A binder for this site had to grip a helical surface with few large side chains to hold. The target was a DUF4936 domain-containing protein from Aquitalea, and the site mixed small or nonpolar residues (A28, A29, L30, A74, C77, F78) with several glutamines, next to a loop carrying V32 and the acidic D33. The chemical problem was to cover the nonpolar surface while leaving the polar groups around it with partners or access to water.

Target sequence: MSCTVYVYFKIDPASGRQLLPALRQMQAALAVDGIRASLLRRADEAAAAPVQTWMEVYQGVEDVAQFRQQMQQALACFVGVEQMPPRHLECFQPLE

Starting nanobody: QVQLQESGGGLVQAGGSLRLSCAASGRPLSYFDVGWFRQAPGKEREFVAAIFYDDGSTKYVDSVKGRFTISRDNSKNTVYLEMNSLKPEDTAVYYCGAVFQSLRLRLEPSSYTYWGQGTQVTVSS

In silico complex, binder last:
Amino acid sequence: MSCTVYVYFKIDPASGRQLLPALRQMQAALAVDGIRASLLRRADEAAAAPVQTWMEVYQGVEDVAQFRQQMQQALACFVGVEQMPPRHLECFQPLE
Amino acid sequence: QVQLQESGGGLVQAGGSLRLSCAASGRPLSYFDVGWFRQAPGKEREFVAAIFYDDGSTKYVDSVKGRFTISRDNSKNTVYLEMNSLKPEDTAVYYCGAVFQSLRLRLEPSSYTYWGQGTQVTVSS
């Protein structure tokens, strides 16, 4: 059964600008086997806000437990675990 | 970025040997599954050998078993394909591909994200 995985965190704009290229490379690497990735910012926050909310979105995840392990490895490989603020993961499936 | 560069191709007589190298830059290949593929003129790219990131286990297409050996040297961020007892039917452009920790049973070229430019291997009779 296909799920969508959401990972959100809070980040200041300067740190976000520094991490963005690595986050995009991480998502490109994870976007295999039908998984589609995107990176969003909360739309109702001011652009100059000192803290922003960002969200990683991964669609088409078939095995959430395996994908969590892959994300941990990808974070280590592309970004560095210590570079990220606390991340919050939630999984959703379609209402059918 | 993961960038791959193949080398070691060339012209060799049947029965000879070559060692291909796939050197990576940008990220450690130890995080990736790595495969060798080949494409002969007029044919589709086909699987030759793979080495998996987690335990270093390997897989080969039947036609090369016992003749080809894939290996990894993490200190040089390089994957090798040792080719022995070469036959004219081994003639092809050989490509190195990498993917971030794919499903183990997926050996198709479409399952790989990063590719080198290829190196020509020509085996004369």
């Amino acid at each position: 059964m296909s799920c969508t995985v959401y990972v959100y965190f809070k980040i200041d704009p300067a740190s976000g600008r520094q991490l963005l290229p690595a986050l995009r490379q991480m998502q490109a690497a994870l976007a295999v086997d039908g998984i589609r990735a995107s990176l969003l910012r909360r739309a109702d926050e001011a652009a100059a806000a000192p803290v922003q909310t960002w969200m990683e979105v991964y669609q088409g995840v078939e095995d959430v437990a395996q994908f969590r392990q892959q994300m941990q490895q990808a974070l280590a490989c592309f970004v560095g675990v210590e570079q990220m603020p606390p991340r919050h993961l939630e999984c959703f499936q379609p209402l059918e | 970025q993961v960038q791959l560069q193949e080398s070691g191709g060339g012209l060799v007589q049947a029965g000879g040997s070559l060692r291909l190298s796939c050197a990576a830059s940008g990220r450690p290949l130890s995080y990736f599954d790595v495969g060798w593929f080949r494409q002969a003129p007029g044919k589709e790219r086909e699987f030759v050998a793979a080495i998996f990131y987690d335990d270093g286990s390997t897989k080969y297409v039947d036609s090369v078993k016992g003749r080809f050996t894939i290996s990894r040297d993490n200190s040089k961020n390089t994957v090798y394909l040792e080719m022995n007892s070469l036959k004219p039917e081994d003639t092809a452009v050989y490509y190195c591909g990498a993917v971030f920790q794919s499903l183990r049973l997926r050996l198709e070229p479409s399952s790989y994200t990063y590719w080198g430019q290829g190196t020509q291997v020509t085996v004369s009779s």

Residues are numbered sequentially along each chain, not by an antibody scheme. All structures and binding outcomes here came from computer prediction, with nothing measured at the bench. Each variant carried one mutation in the nanobody and was compared with the parent, the best design up to that point.

The first variant carried T113R, in CDR3, where the threonine only grazed the target's V32. The mutation was predicted to be beneficial, and this variant became the parent. The arginine lay against target A28 and hydrogen-bonded to the backbone of A28 and A31. Its length probably let it reach what threonine could not, and backbone carbonyls offer polar partners even where the side chains are only methyl groups.

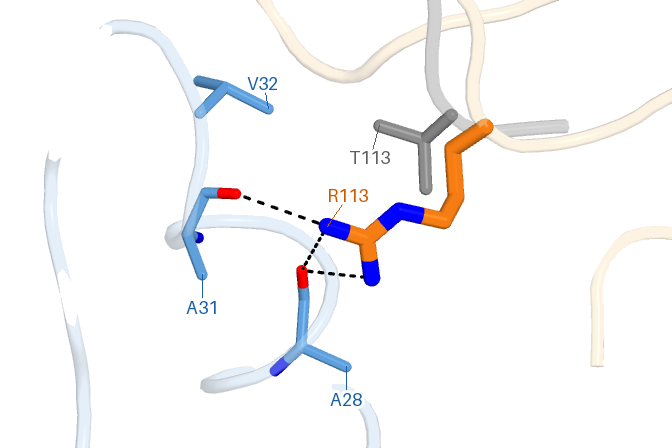
T113R near target A28, A31 and V32, with the old side chain in gray, the new one in orange and target residues in blue. These views use one predicted model apiece and draw its polar contacts as dashes; some don't hold up in repeat predictions, and the text doesn't count them.

Y31N changed a CDR1 tyrosine that rested on the target's Q73 and C77. Predicted binding was sharply reduced, and the parent was kept. No reliable bound arrangement emerged for the variant. A plausible reading is that asparagine was too short to cover the stretch of helix that the ring had covered.

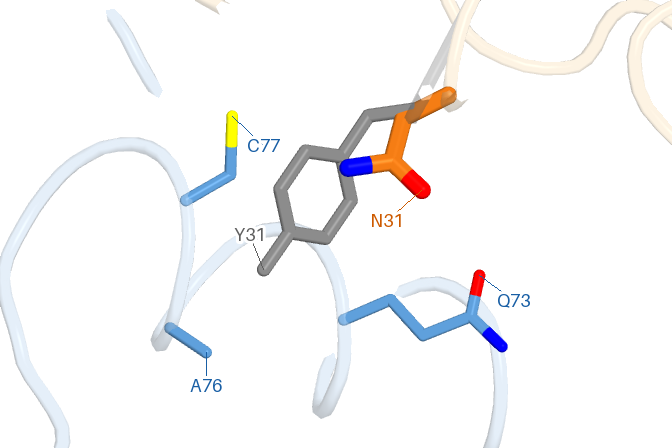
Y31N with target Q73, A76 and C77.

Also in CDR1, R27N replaced an arginine that hydrogen-bonded to target Q25 and leaned on C77 and F78. This mutation was predicted to be neutral and was not kept. Asparagine held on to both packing partners and traded the Q25 bond for one to the backbone of C77. The nanobody's V2 gained contact with target F78 while its V99 left target V32, so gains and losses may have balanced.

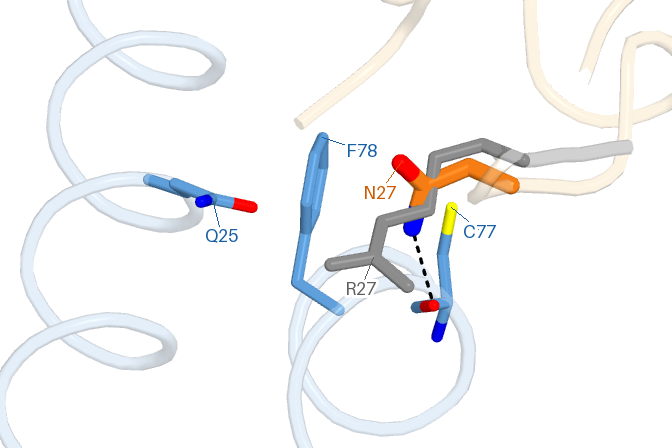
R27N with target Q25, C77 and F78.

S102K put a lysine in place of a CDR3 serine that hydrogen-bonded to the target's D33. Predicted binding was reduced, so the serine stayed. Lysine lay along target V32, D33 and Q70 without forming a salt bridge, and the neighbouring nanobody residues L103 and R104 lost their hold on the target. A positive charge beside an aspartate looks attractive, but the longer side chain apparently disturbed the loop that carried it.

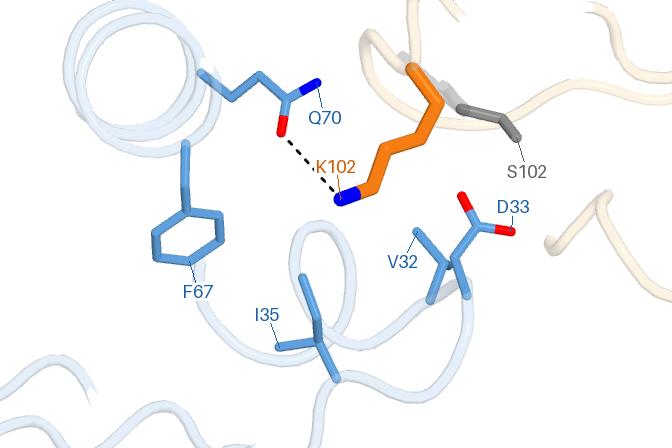
S102K with target V32, D33, I35, F67 and Q70.

R106E reversed the charge of a CDR3 arginine that had no steady target contact in the parent, although it had formed a salt bridge with target D33 in the starting design. The change was predicted to be strongly deleterious and was discarded. The variant had no dependable docked position. Glutamate may have been repelled by the target's D33, since charges act over longer distances than direct contacts do.

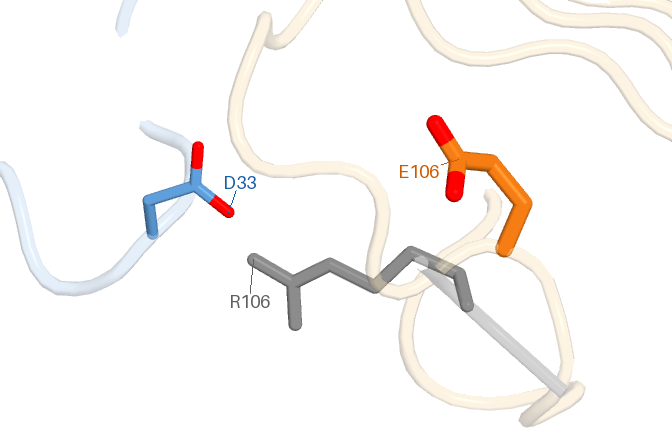
R106E, laid onto the parent's pose, with target D33.

R27Y offered an aromatic ring in place of the arginine that bonded to target Q25 and touched C77 and F78. Predicted binding was essentially unchanged, and the parent stood. Tyrosine kept the packing on C77 and F78 but not the hydrogen bond, which suggested that the bond to Q25 was dispensable and that a ring added little here.

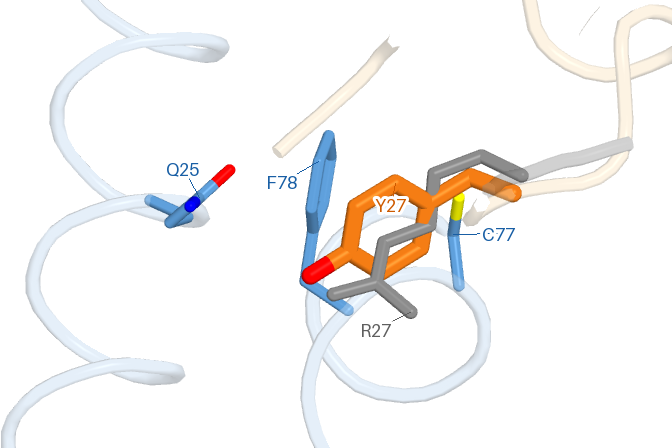
R27Y with target Q25, C77 and F78.

R27P exchanged the same arginine, with its contacts to target Q25, C77 and F78, for proline. Predicted binding improved, making T113R+R27P the parent. Proline packed against C77 and F78 with no bond to Q25. Elsewhere, the nanobody's V2 met target F78, F100 met C77, and S102 took over from V99 against V32. Asparagine and tyrosine had reached the same two packing partners without benefit, so proline's advantage may have come from restricting the CDR1 backbone to a suitable shape.

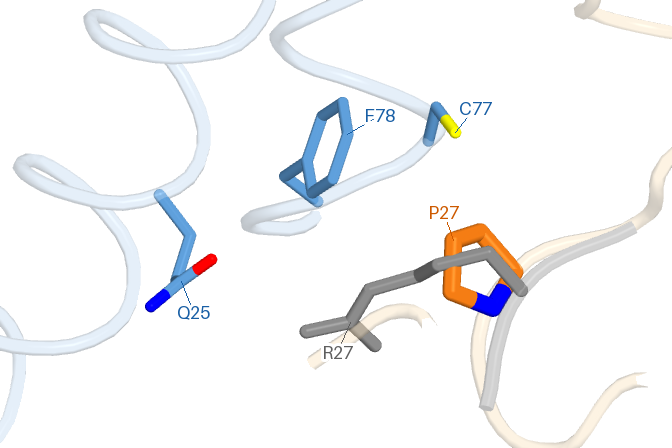
R27P with target Q25, C77 and F78.

D33N removed the negative charge from the nanobody's own D33, a CDR1 residue with no steady target contact. The mutation was predicted to be strongly beneficial, and the parent became T113R+R27P+D33N. Asparagine made no steady contact either, but CDR3 shifted. Its R106 regained the salt bridge with the target's D33 and F100 reached target Q70, while F100 left C77, S102 left V32, and R104 lost a backbone bond to target D33. The effect was presumably indirect: the nanobody's aspartate may have competed for R106 or repelled the target's aspartate, though the contacts could not settle this.

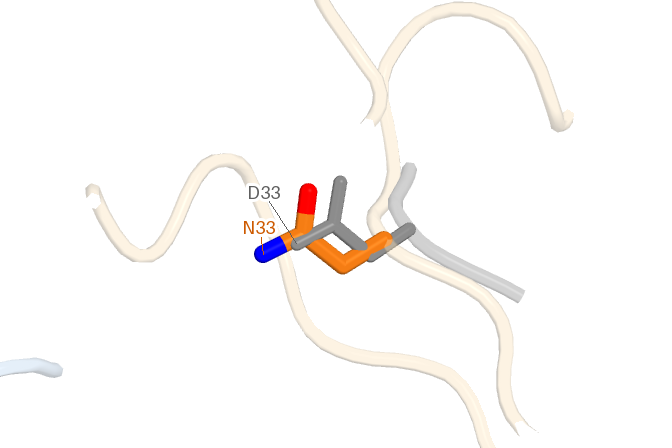
D33N in the nanobody, with no target residue close enough to be drawn.

Y31R substituted arginine for the tyrosine lying on target Q73 and C77. Predicted binding stayed about level, and the tyrosine was retained. Arginine covered the same two residues, though the nanobody's F32 slipped off C77. Taken with Y31N, this suggested that the position needed a side chain with enough reach to lie across the helix, aromatic or not.

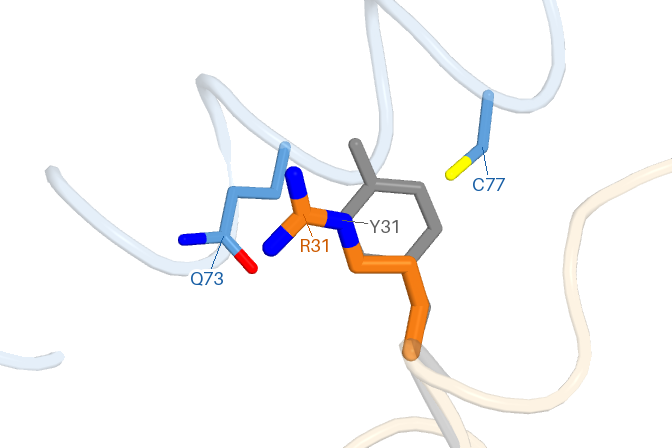
Y31R with target Q73 and C77.

R113M took the charge off the arginine at 113, which in this parent simply rested against target A28. The result was a neutral prediction and no change of parent. Methionine lay on A28 as well, implying that a long, flexible side chain could serve without a charge or hydrogen bonds.

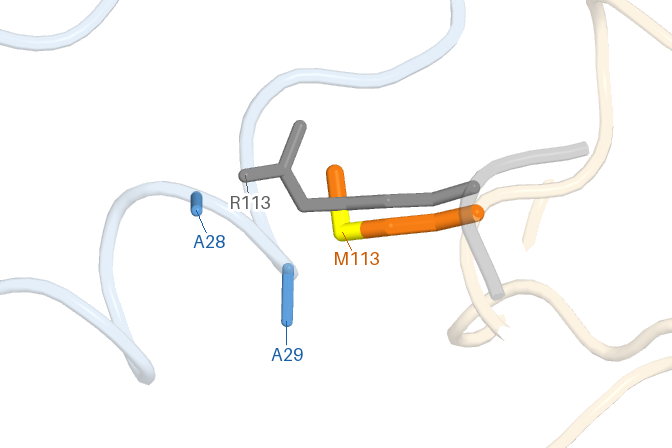
R113M with target A28 and A29.

F100L altered the CDR3 phenylalanine that sat among target A29, L30, Q70, Q73, A74 and F78. Predicted binding fell steeply, and the variant was dropped. Leucine still reached L30, Q70 and A74 but lost A29, Q73 and F78. Although the nanobody's Y31 picked up target A76, its F32, Q101 and S102 each gave up an interaction. Hydrophobicity alone seemed insufficient: the broad ring probably bridged the two helices and steadied its neighbours.

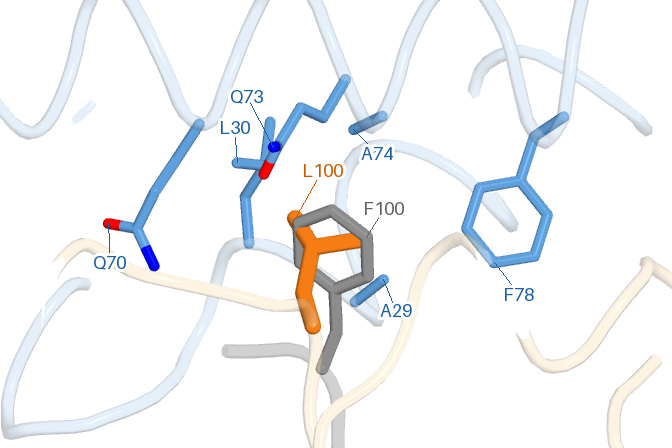
F100L with target A29, L30, Q70, Q73, A74 and F78.

R113K swapped the arginine on target A28 for the other long, positively charged residue. Predicted binding was about the same, so arginine remained. Lysine hydrogen-bonded to the backbone of target A28 and A31, as arginine had when first introduced. Packing and backbone bonding appeared to be interchangeable ways of using this position.

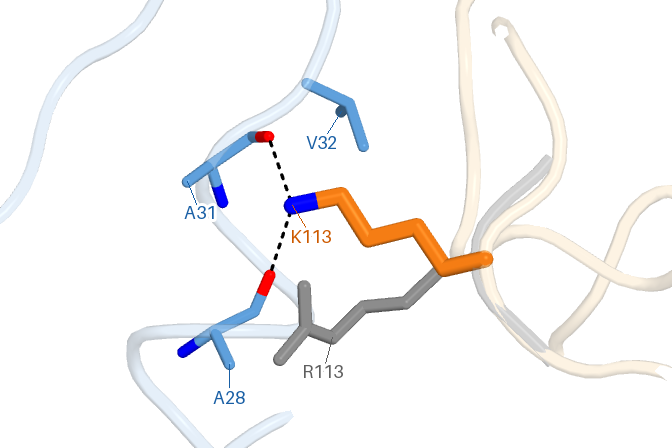
R113K with target A28, A31 and V32.

S102R placed arginine where the serine hydrogen-bonded to target D33. This was predicted to be highly deleterious and was not carried forward. Arginine did form a salt bridge with that aspartate and touched target V32. However, the nanobody's F100 lost target L30 while gaining C77, and its Q1 and V2 lost Q25 and F78. As with lysine, making room for a long side chain probably cost more than the charge could repay.

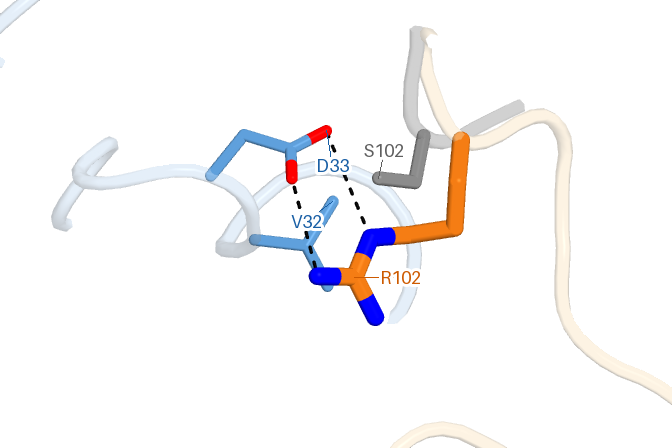
S102R with target V32 and D33.

Y114F removed the hydroxyl from a CDR3 tyrosine that only brushed target Q25, A29 and F78. Predicted binding was reduced, leaving the parent in place. Phenylalanine settled against F78, but the backbone bond from the nanobody's Q1 to target Q25 disappeared. The hydroxyl may have helped organize this edge of the interface, although no contact showed how.

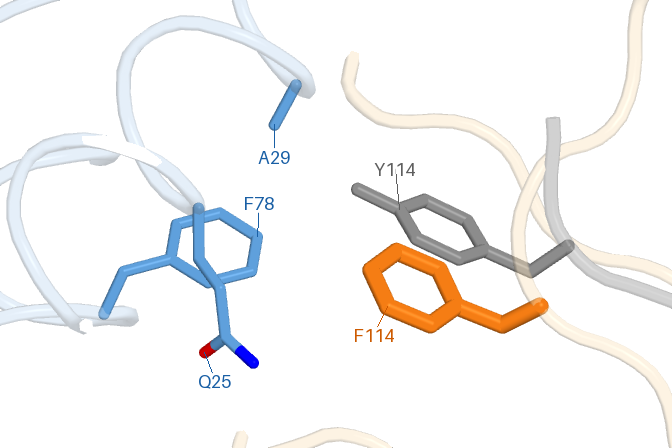
Y114F with target Q25, A29 and F78.

With R113W, a bulky indole replaced the arginine lying on target A28. The mutation was predicted to be deleterious and was set aside. Tryptophan lost A28 and made only glancing contact with target A31 and V32. The rigid ring presumably could not follow the surface as arginine, lysine and methionine had.

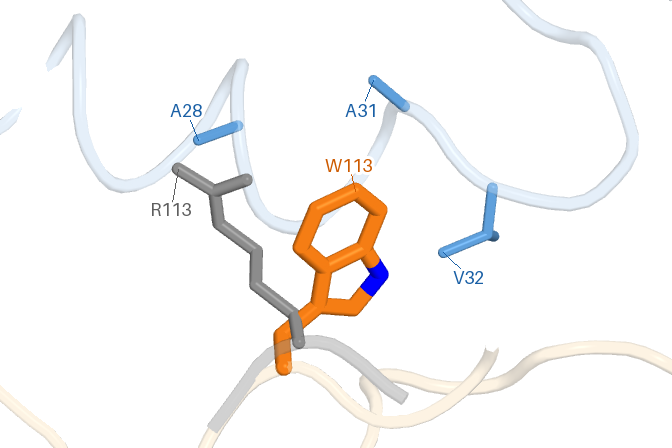
R113W with target A28, A31 and V32.

F100A cut the phenylalanine among target A29, L30, Q70, Q73, A74 and F78 down to a methyl group. A large reduction in binding was predicted, and phenylalanine was kept. The variant could not be placed on the target with confidence, consistent with the loss of a central anchor.

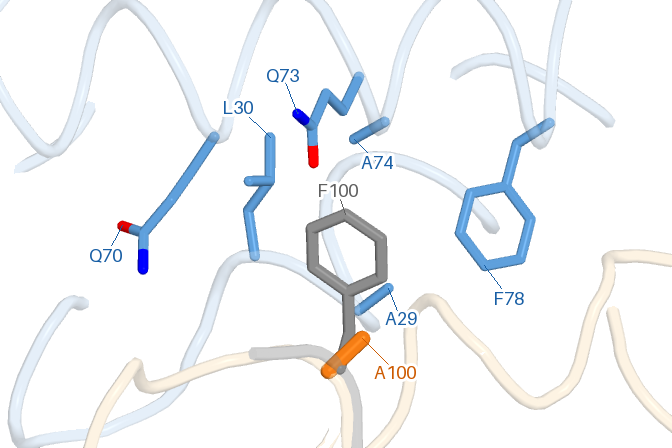
F100A, laid onto the parent's pose, with target A29, L30, Q70, Q73, A74 and F78.

S102A deleted the hydroxyl through which the serine bonded to target D33. It was predicted to be neutral, and the parent was unchanged. Alanine only skimmed target V32 and D33. Set beside the lysine and arginine variants, this suggested that small size mattered more here than the hydrogen bond.

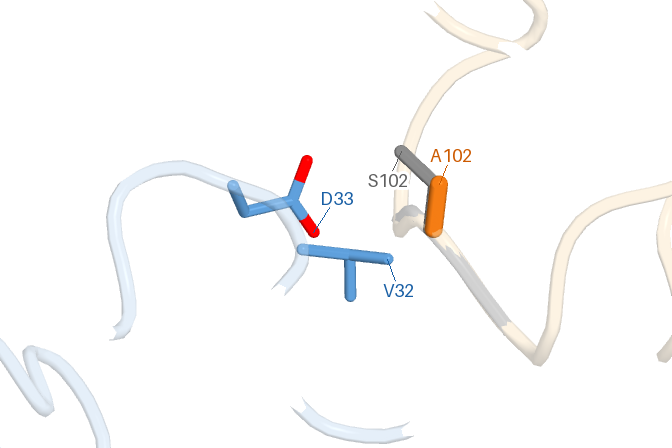
S102A with target V32 and D33.

Y114N put a short amide in place of the tyrosine lightly touching target Q25, A29 and F78. The prediction was for reduced binding, so tyrosine stayed. Asparagine had no steady target contact, and the nanobody's V2, F100 and R113 lost target F78, Q70 and A28, respectively. Since neither the ring alone nor a small polar group matched it, the whole tyrosine probably supported the residues around it.

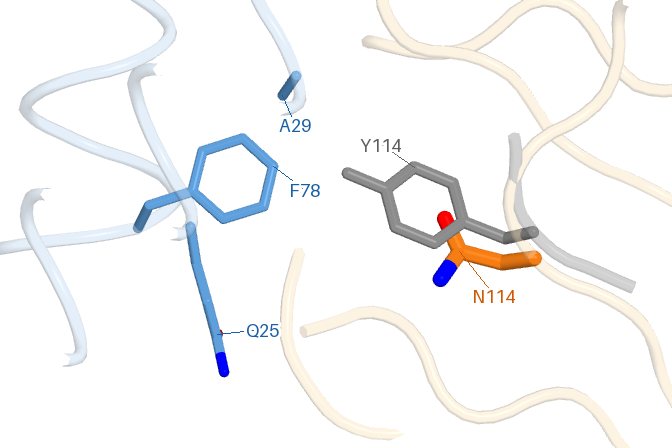
Y114N with target Q25, A29 and F78.

F100G removed the entire side chain that contacted target A29, L30, Q70, Q73, A74 and F78. Predicted binding was greatly reduced, and this variant was not adopted. As with alanine, no convincing complex was obtained. Glycine would have left the nonpolar patch uncovered and may also have loosened CDR3.

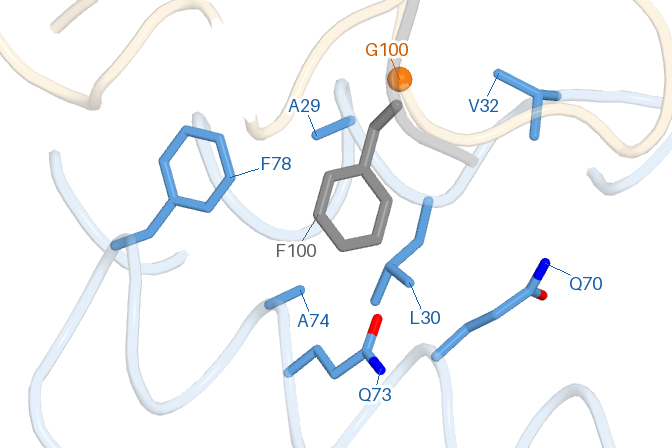
F100G, laid onto the parent's pose, with target A29, L30, V32, Q70, Q73, A74 and F78.

The best design overall was T113R+R27P+D33N. Its predicted binding was much improved over the start, and its interface was modelled with confidence.

Final sequence: QVQLQESGGGLVQAGGSLRLSCAASGPPLSYFNVGWFRQAPGKEREFVAAIFYDDGSTKYVDSVKGRFTISRDNSKNTVYLEMNSLKPEDTAVYYCGAVFQSLRLRLEPSSYRYWGQGTQVTVSS

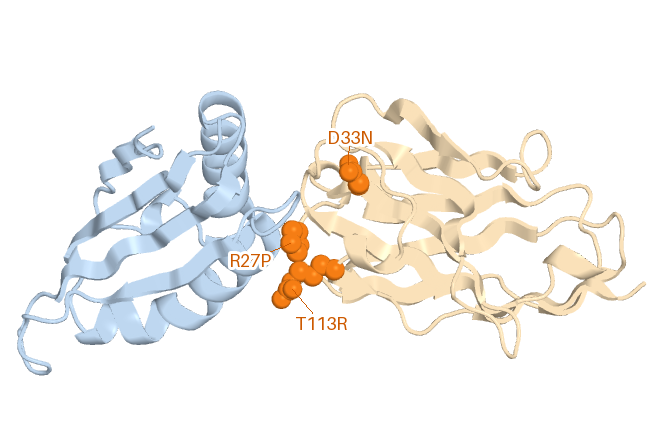
The final complex, with the target in pale blue, the nanobody in pale orange and the side chains that differ from the start as orange spheres.

The predictions favored an interface built around the nanobody's F100, whose ring spanned the target helices at A29, L30, A74 and F78 and which no smaller residue tested could replace. Beside it, nanobody P27, Y31 and F32 covered the target's C77 region, with proline preferred at 27 and a far-reaching side chain, tyrosine or arginine, at 31. Nanobody Q101 hydrogen-bonded to target Q70 and Q73, though it was never varied. At the rim, the predictions favored a long, flexible residue at nanobody position 113, near target A28, and an intact tyrosine at 114.

Around the target's D33, they favored a nanobody with arginine at 106, a small serine or alanine at 102, and neutral asparagine at its own position 33. The things to avoid were acidic residues at 33 or 106, long basic residues at 102, a short residue like asparagine at 31, tryptophan at 113 and any shrinking of F100.